# Editing a helical minibinder against a cupin domain protein

The binder covers a surface made mostly of loops, with short stretches of strand, on a cupin domain-containing protein from Pseudomonadota. The patch is rich in acidic side chains, with a few basic and aromatic ones among them. All structures and outcomes here come from computational prediction, and none has been measured.

Target sequence: MADDDDKMGPRPEVPYWHLYVDEDGVSHQKQCHLTHYEKAAMGDADPQWNNEQEDVTSTVVFTEQPVGWVGEWHENPKPQWIMVMSGRWFIESMDGTRIEQGPGEFSLGEDQGCTETDGKNGHRSGTVGDEPCRLMCVQLHQDPDRSPCPDR

Starting binder, 73 residues: SLEALKAQYEAAKAYLKRLEKRLAAKQEEAANSDGEDREEIIEDIKTVKHYMRRTQKRMKKLEKKIAAEEAKQ

Here is the predicted structure of the unmutated complex.
């Protein structure tokens, strides 16, 4: 029992932020966790924890937001995972929630289908600090999940 | 488009088939294990079943969209 846990540690719970849209068309952000990990090994290698996500066509985009960049309110064109590789950025949702993320932090952006309210729609973002913000985005060719913090 | 929806459905179906094979392999592994080792494999099985249920839900949504699109044609 205890010996089997020494190499891998416990089954992970990894935090991320979910940008989602409620029934009134207002976007929100909620901290969620990836929890559905499975032990996997490739050949004779020691096992690792894997959490498989969408099995769909995706488009991978690497983006650099320059220092001082601030975007306009808009929806993500498709659901997408967004990982901060370096630098820092902020994301603001229509409900007034603003978060900041640095390296290793990530979000699932599912803010399609908002109803524009007081000039706001979807989200906006911008670079924080004196370095560019570099992002890895994985755009998923699927419809958004409307439930906040879906079981992942 | 209808063609794109059908392609997505076929991809999901293929993935579900791979998950079914993985589930069978995990179930056999659990049958040959005991104690805490078996309990951990059982948790892995729950995870594979979660992936399968999510894939089946997506397939049902695609079936609805395909049927609706075919009715227009």
């Amino acid at each position: 029992m205890a010996d089997d846990d020494d190499k891998m540690g416990p089954r992970p719970e990894v935090p991320y932020w979910h940008l989602y849209v409620d029934e009134d068309g207002v976007s929100h952000q909620k901290q969620c966790h990836l929890t559905h990990y499975e032990k996997a090994a490739m050949g004779d290698a020691d096992p690792q924890w894997n959490n498989e996500q969408e099995d769909v066509t995706s488009t991978v985009v690497f983006t650099e937001q320059p220092v001082g960049w601030v975007g306009e309110w808009h929806e993500n064109p498709k659901p997408q995972w967004i990982m901060v590789m370096s630098g820092r950025w902020f994301i603001e949702s229509m409900d007034g929630t603003r978060i900041e993320q640095g390296p290793g932090e990530f979000s699932l952006g599912e803010d399609q289908g908002c109803t524009e309210t007081d000039g706001k729609n979807g989200h906006r973002s911008g670079t924080v600090g004196d370095e560019p913000c570099r992002l890895m985005c994985v755009q998923l060719h699927q419809d958004p999940d409307r439930s906040p913090c879906p079981d992942r | 488009s209808l063609e794109a929806l059908k392609a997505q459905y076929e991809a999901a179906k293929a993935y579900l088939k791979r998950l079914e094979k993985r589930l069978a392999a995990k179930q056999e592994e659990a049958a040959n294990s005991d104690g805490e080792d078996r309990e951990e494999i059982i948790e892995d099985i729950k995870t594979v079943k979660h992936y399968m249920r999510r894939t089946q839900k997506r397939m049902k949504k695609l079936e609805k969209k395909i049927a609706a699109e075919e009715a227009k044609q």

Both binder helices meet the target. From helix 1, Tyr15, Arg22 and Lys26 reach the target's Glu38, Glu52 and Asp55. From helix 2, Glu40 and Asp44 form salt bridges with target Lys39 and Arg11, respectively, while Thr47, His50 and Tyr51 gather around target His36.

Edits always refer to the binder. Each mutant is built from and compared with the reference, the best design so far, which is initially the starting binder.

## T47S and Y51R

With T47S and Y51R, both in helix 2, predicted binding is improved. Binder Ser47 keeps the threonine's hydrogen bond to the backbone of target Tyr37 and adds one to His36. Binder Arg51, like the tyrosine, bonds to the backbone of target His36, but it also forms a salt bridge with Glu38 and a hydrogen bond with Asn51.

Elsewhere, binder Arg54 gains a salt bridge to target Glu54, while binder Lys26 loses its own to Glu38. The new polar contacts plausibly outweigh the losses, although neither edit can be credited alone. This mutant becomes the reference.

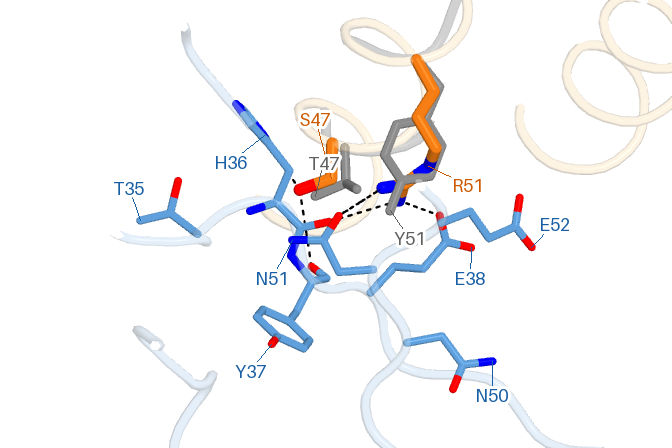
Y51R and T47S near target His36, Tyr37, Glu38 and Asn51, with old side chains gray, new ones orange and target residues blue. Only one of the repeated predictions is pictured each time, with dashes for its possible hydrogen bonds; some don't hold up in repeat predictions, and the text doesn't count them.

## E43D and R54H

The E43D and R54H mutant is predicted to bind worse. Binder position 43 only grazes target Arg11 with either acid. At binder position 54, the arginine's salt bridge to target Glu54 gives way to a hydrogen bond from the shorter, mostly neutral histidine. That probably costs more than is gained by removing a positive charge near target Arg152.

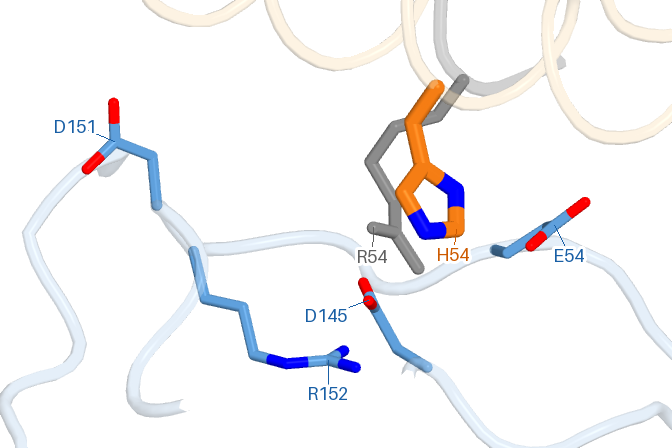
R54H with target Glu54, Asp145, Asp151 and Arg152.

## A11R, E36D, E40D and S47I

Combining A11R, E36D, E40D and S47I leaves predicted binding essentially unchanged. In helix 1, binder Arg11 reaches much farther than alanine, forming a salt bridge with target Asp55 and a hydrogen bond with Thr57. Binder Asp40 pairs with target Arg11 and Lys39 but loses the glutamate's contact with Trp49, and binder position 36 stays off the interface. Binder Ile47 rests against target His36 without the serine's hydrogen bonds. Gains and losses may cancel, and the edits are not kept.

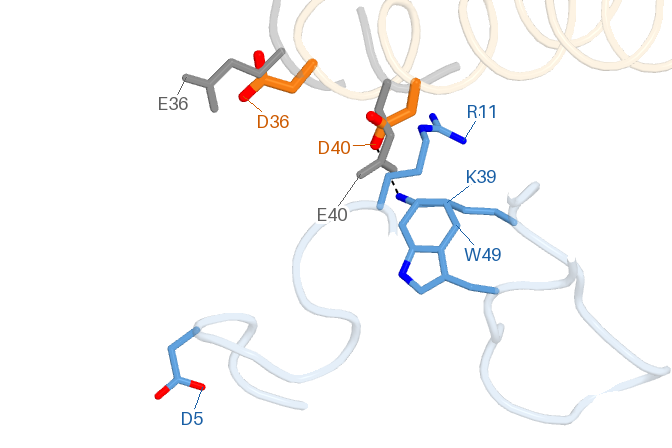
E40D and E36D with target Asp5, Arg11, Lys39 and Trp49.

## H50S and Q56M

H50S with Q56M performs about as well as the reference in silico. Like the histidine, binder Ser50 touches target His36 and bonds to the backbone of Asp151, which suggests that the ring is dispensable. Binder position 56 makes no lasting contact either way. Binder Arg53 and Lys57 gain salt bridges to target Asp151 and Asp145 without evident benefit, so the reference stands.

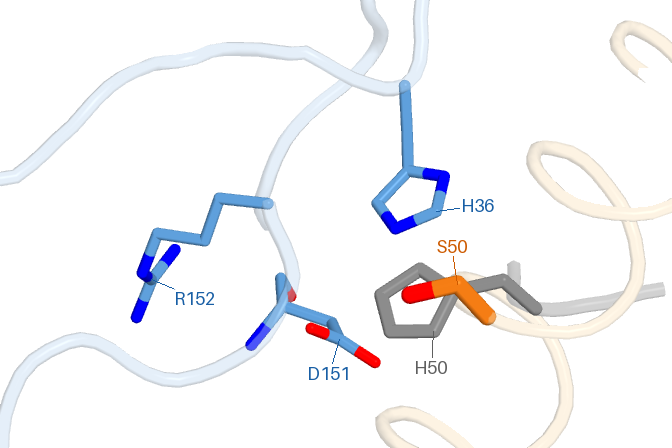
H50S with target His36, Asp151 and Arg152.

## K26R and R54Y

K26R and R54Y are predicted to destabilize the complex severely. The mutant cannot be placed reliably on the target, so only the old contacts offer clues. Binder Lys26 bonds to the backbone of target Lys39 in the reference, and arginine may not reproduce that geometry. Tyrosine at binder position 54 cannot supply a salt bridge to target Glu54.

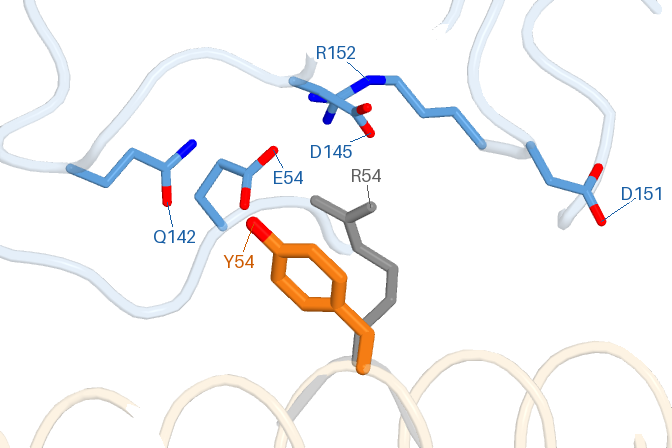
R54Y overlaid on the reference pose, with target Glu54, Asp151 and Arg152.

## D37N, E40Y, K46Y and S47N

Predicted binding is sharply reduced by D37N, E40Y, K46Y and S47N. Binder Asn37 removes a like-charge approach to target Asp5, Tyr46 leans on target His36, and Asn47 preserves the serine's hydrogen bonds. The clearest loss is at binder position 40, where tyrosine keeps a backbone hydrogen bond to target Arg11 but gives up the Lys39 salt bridge and the Trp49 contact. That may be the main cost, though it is not isolated.

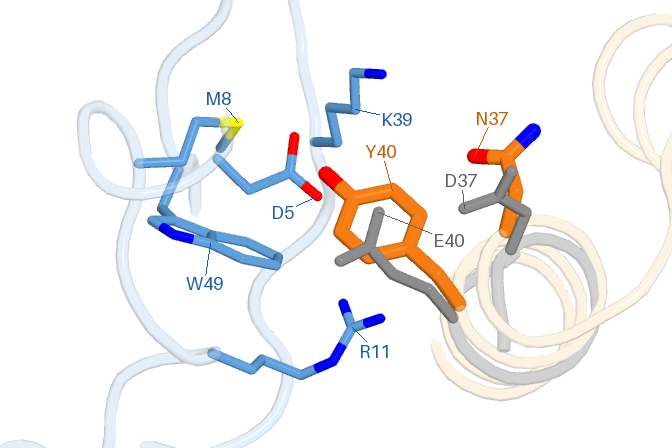
E40Y and D37N with target Asp5, Arg11, Lys39 and Trp49.

## S47L and H50M

The pair S47L and H50M is expected to hurt greatly. No dependable binding mode emerges. Both new side chains are hydrophobic and replace residues that hydrogen-bond to target His36, Tyr37 or Asp151. Isoleucine at binder position 47 was tolerated in an earlier combination, so losing that hydroxyl is unlikely to be the whole explanation.

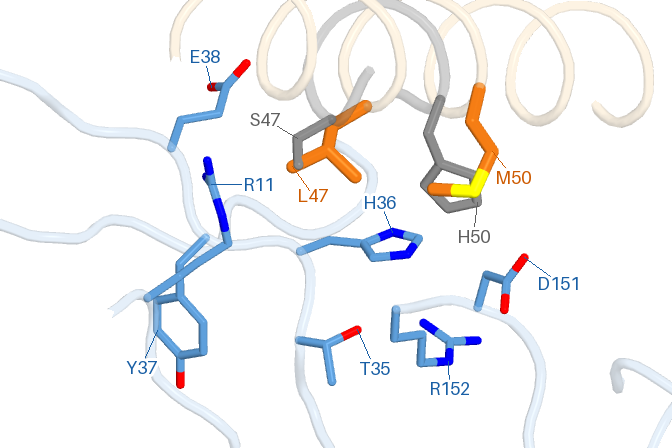
S47L and H50M with target His36, Tyr37 and Asp151.

## Y15H, L19N, K26Q and R54K

The mutant carrying Y15H, L19N, K26Q and R54K underperforms in silico. Binder His15 stays against target Asp55 but lacks the tyrosine's hydrogen bond to Glu52, which binder Asn19 only brushes. Binder Gln26 bonds to target Glu38 instead of the Lys39 backbone.

Binder Lys54 remains near the like charge of target Arg152 yet loses the Glu54 salt bridge. Positive charge alone thus seems insufficient here, and arginine's reach may matter.

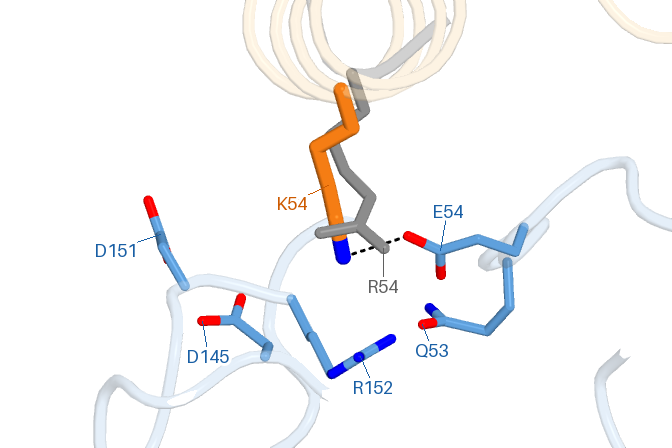
R54K with target Gln53, Glu54, Asp151 and Arg152.

## E40M, S47I, R51F and K64E

Together, E40M, S47I, R51F and K64E are predicted to bind far worse. The modelled placement is too uncertain to yield contacts. The hydrophobic replacements remove side chains that form salt bridges with target Lys39 and Glu38 and hydrogen bonds around His36, perhaps too much to lose at once. Binder Lys64 has no regular partner in the reference.

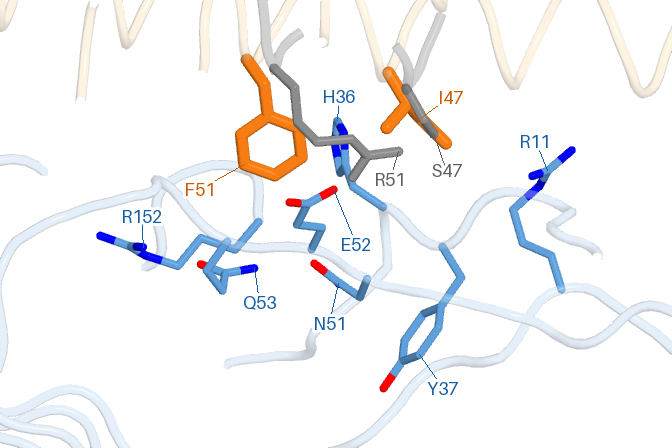
R51F and S47I with target His36, Tyr37, Asn51 and Glu52.

## A24K, E40M, S47V and R51F

A24K, E40M, S47V and R51F cause a large drop in predicted binding. Again no trustworthy complex forms. Binder Ala24 lies outside the interface, whereas the other edits remove the same polar groups as in the previous mutant. The shared E40M and R51F are suspects, but cannot be separated from each other or from the change at binder position 47.

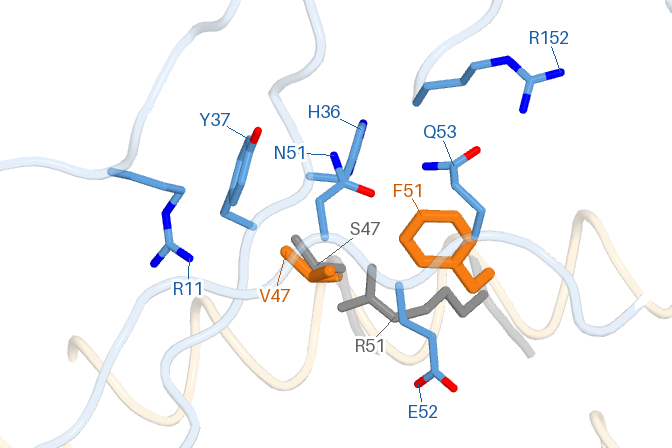
R51F and S47V with target His36, Tyr37, Asn51 and Glu52.

## K26V and S47V

With K26V and S47V, the complex is predicted to be much less stable. Binder Val26 hardly reaches target Glu38 and loses the lysine's bond to the Lys39 backbone. Binder Val47 sits against target His36 and Tyr37 without hydrogen bonding to either. Binder Arg22 takes over the Lys39 backbone contact but loses its salt bridge to target Glu52. Simple nonpolar contact appears to be a poor substitute for this polar network.

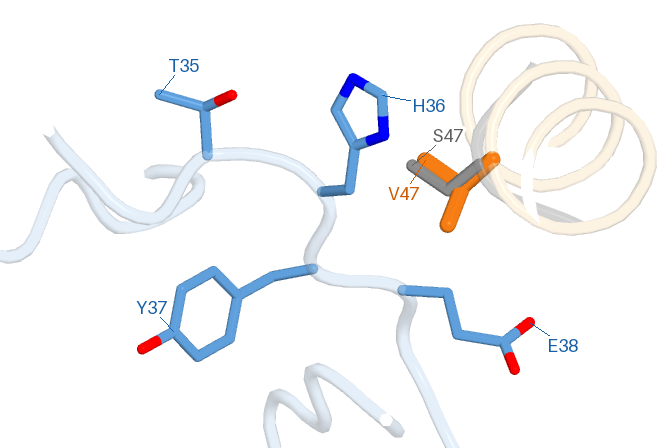
S47V with target Thr35, His36, Tyr37 and Glu38.

## Y15A, E43D, R51P and R58W

The set Y15A, E43D, R51P and R58W underperforms by a wide margin in silico. Its position on the target is unresolved. Proline at binder position 51 probably disrupts helix 2, besides removing the salt bridge to target Glu38. Binder Ala15 cannot match the tyrosine's hydrogen bond to target Glu52, and binder Trp58 puts a bulky ring where arginine lay against target Val56.

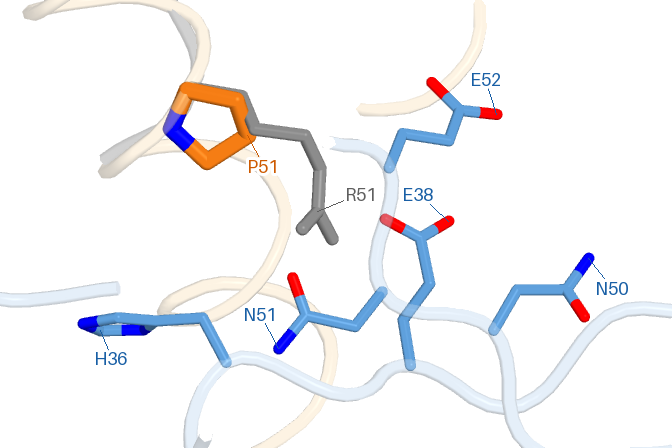
R51P overlaid on the reference pose, with target His36, Glu38, Asn51 and Glu52.

## E40D, D44Q, R51K and R58F

Predicted binding falls steeply with E40D, D44Q, R51K and R58F. No credible pose is available to inspect. Binder Gln44 lacks the charge that pairs Asp44 with target Arg11, Lys51 offers fewer hydrogen-bond donors than arginine, and Phe58 removes a cation from an acidic region. E40D appeared earlier without a net penalty, so suspicion falls more on the other edits.

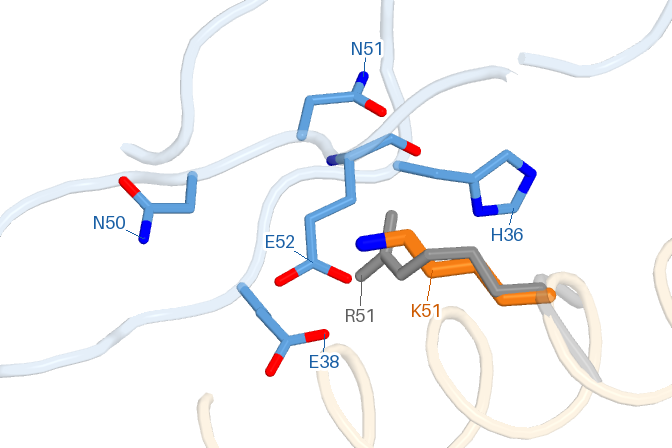
R51K overlaid on the reference pose, with target His36, Glu38, Asn51 and Glu52.

## Y15H and V48K

Y15H and V48K are expected to hurt considerably. Binder His15 again lacks the hydrogen bond to target Glu52. Binder Lys48 forms a salt bridge with target Glu38, which the valine only skimmed, but binder Arg22 loses its bridge to that glutamate and Lys26 loses its bond to the target Lys39 backbone. The added cation may simply displace existing partners in a crowded spot.

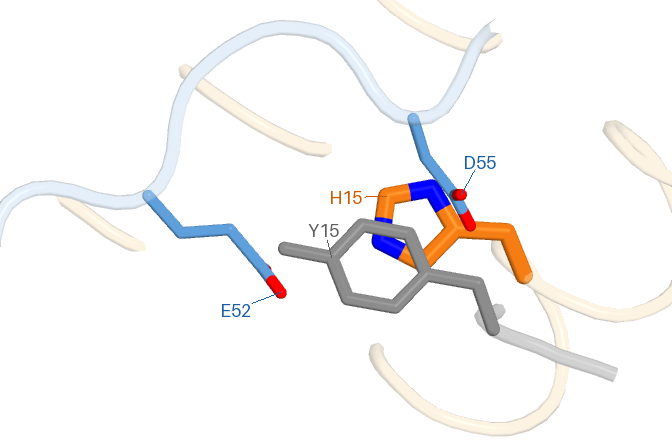
Y15H with target Glu52 and Asp55.

## V48Y and H50R

The V48Y and H50R mutant is predicted to bind much worse. It has no well-defined placement, so any explanation is tentative. Tyrosine at binder position 48 may crowd target Glu38, while binder Arg50 brings a long, positive side chain close to target His36 and Arg152.

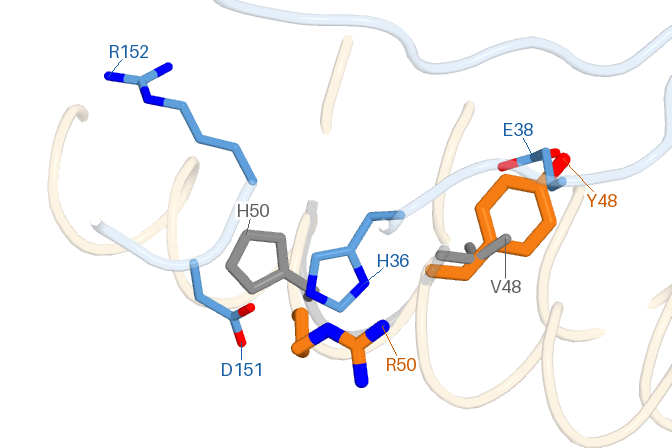
H50R and V48Y with target His36, Glu38, Asp151 and Arg152.

## A11R, Y15H, H50S and R51L

The combination A11R, Y15H, H50S and R51L outperforms the reference in silico. Binder Arg11 again engages target Asp55, Val56 and Thr57. This time binder His15 keeps the hydrogen bond to target Glu52 and also lies against Glu54. Binder Ser50 bonds to both the side chain and the backbone of target Asp151, which also gains a salt bridge from binder Arg53.

Binder Leu51 gives up the arginine's polar contacts and settles along target Glu52, Gln53 and Glu54. Even charged residues have nonpolar stems that a leucine can cover. R51L is the only edit not seen earlier, but the benefit may depend on the combination. All four are carried into the new reference.

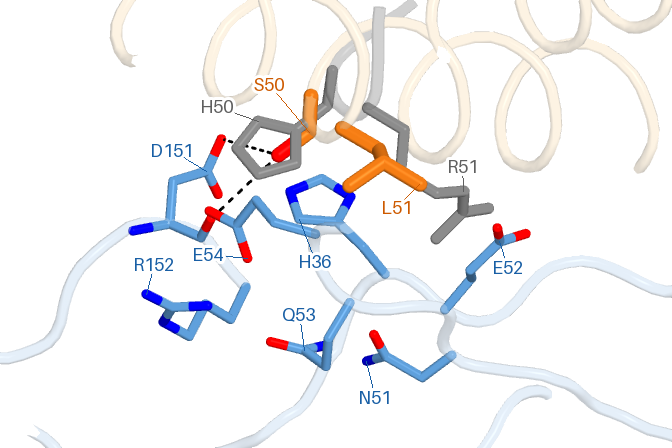
R51L and H50S with target His36, Glu52, Gln53, Glu54 and Asp151.

## D44N, S47I, K49L and S50Y

D44N, S47I, K49L and S50Y strongly reduce predicted binding. Neutral binder Asn44 keeps its bond to the backbone of target Lys39 but loses the salt bridge to Arg11. Binder Ile47 forfeits the hydrogen bonds to target His36 and Tyr37, and binder Tyr50 loses the one to the Asp151 side chain. Binder position 49 remains out of contact, while Lys26 disengages from target Glu38 and Lys39. These accumulated losses probably explain the decline, and the reference is retained.

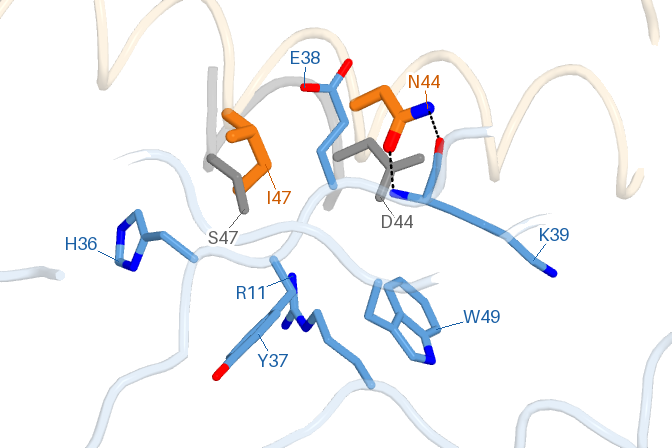
D44N and S47I with target Arg11, His36, Tyr37, Glu38 and Lys39.

## The resulting design

The best design differs from the start by A11R, Y15H, T47S, H50S and Y51L. It is predicted to bind far better than the starting binder, with a confidently modelled interface.

Final sequence: SLEALKAQYERAKAHLKRLEKRLAAKQEEAANSDGEDREEIIEDIKSVKSLMRRTQKRMKKLEKKIAAEEAKQ

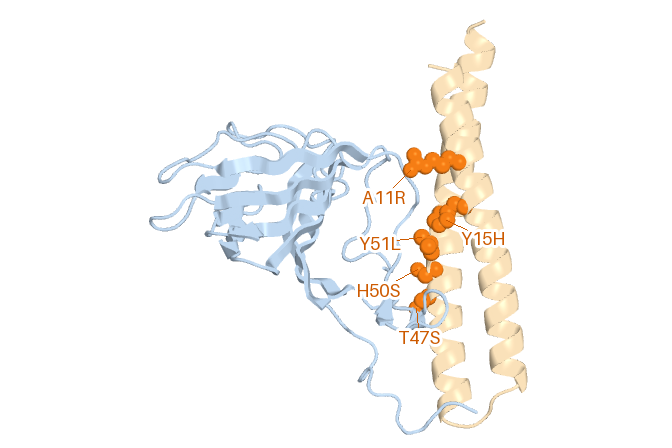
The final complex, with the target pale blue, the binder pale orange and the side chains that differ from the start as orange spheres.

## What the predictions favor on this target

The predictions favor long, positive side chains facing the target's acids. Binder Arg11 and Arg18 pair with target Asp55, Arg22 and Lys26 with Glu38, Arg53 with Asp151, Arg54 with Glu54, and Lys65 with Asp143. Every mutant replacing binder Lys26 or Arg54 fares worse in silico, even when the charge is conserved. Opposite target Arg11 and Lys39, the preference reverses to acids at binder positions 40 and 44.

Between these charge pairs, small polar residues suit binder positions 47 and 50, where serines bond to target His36, Tyr37 and Asp151. A compact valine fits binder position 48, and leucine at 51 covers the target loop from Glu52 to Glu54. Either tyrosine or histidine at binder position 15 can bond to target Glu52, though histidine does so only in some combinations.

The predictions argue against neutralizing binder positions 40 and 44, enlarging 48, placing methionine, arginine or tyrosine at 50, putting aromatics at 58 or proline in helix 2, and making several polar contacts hydrophobic at once. Because every mutant carries multiple edits, these preferences rest on combinations and are less certain for any single residue.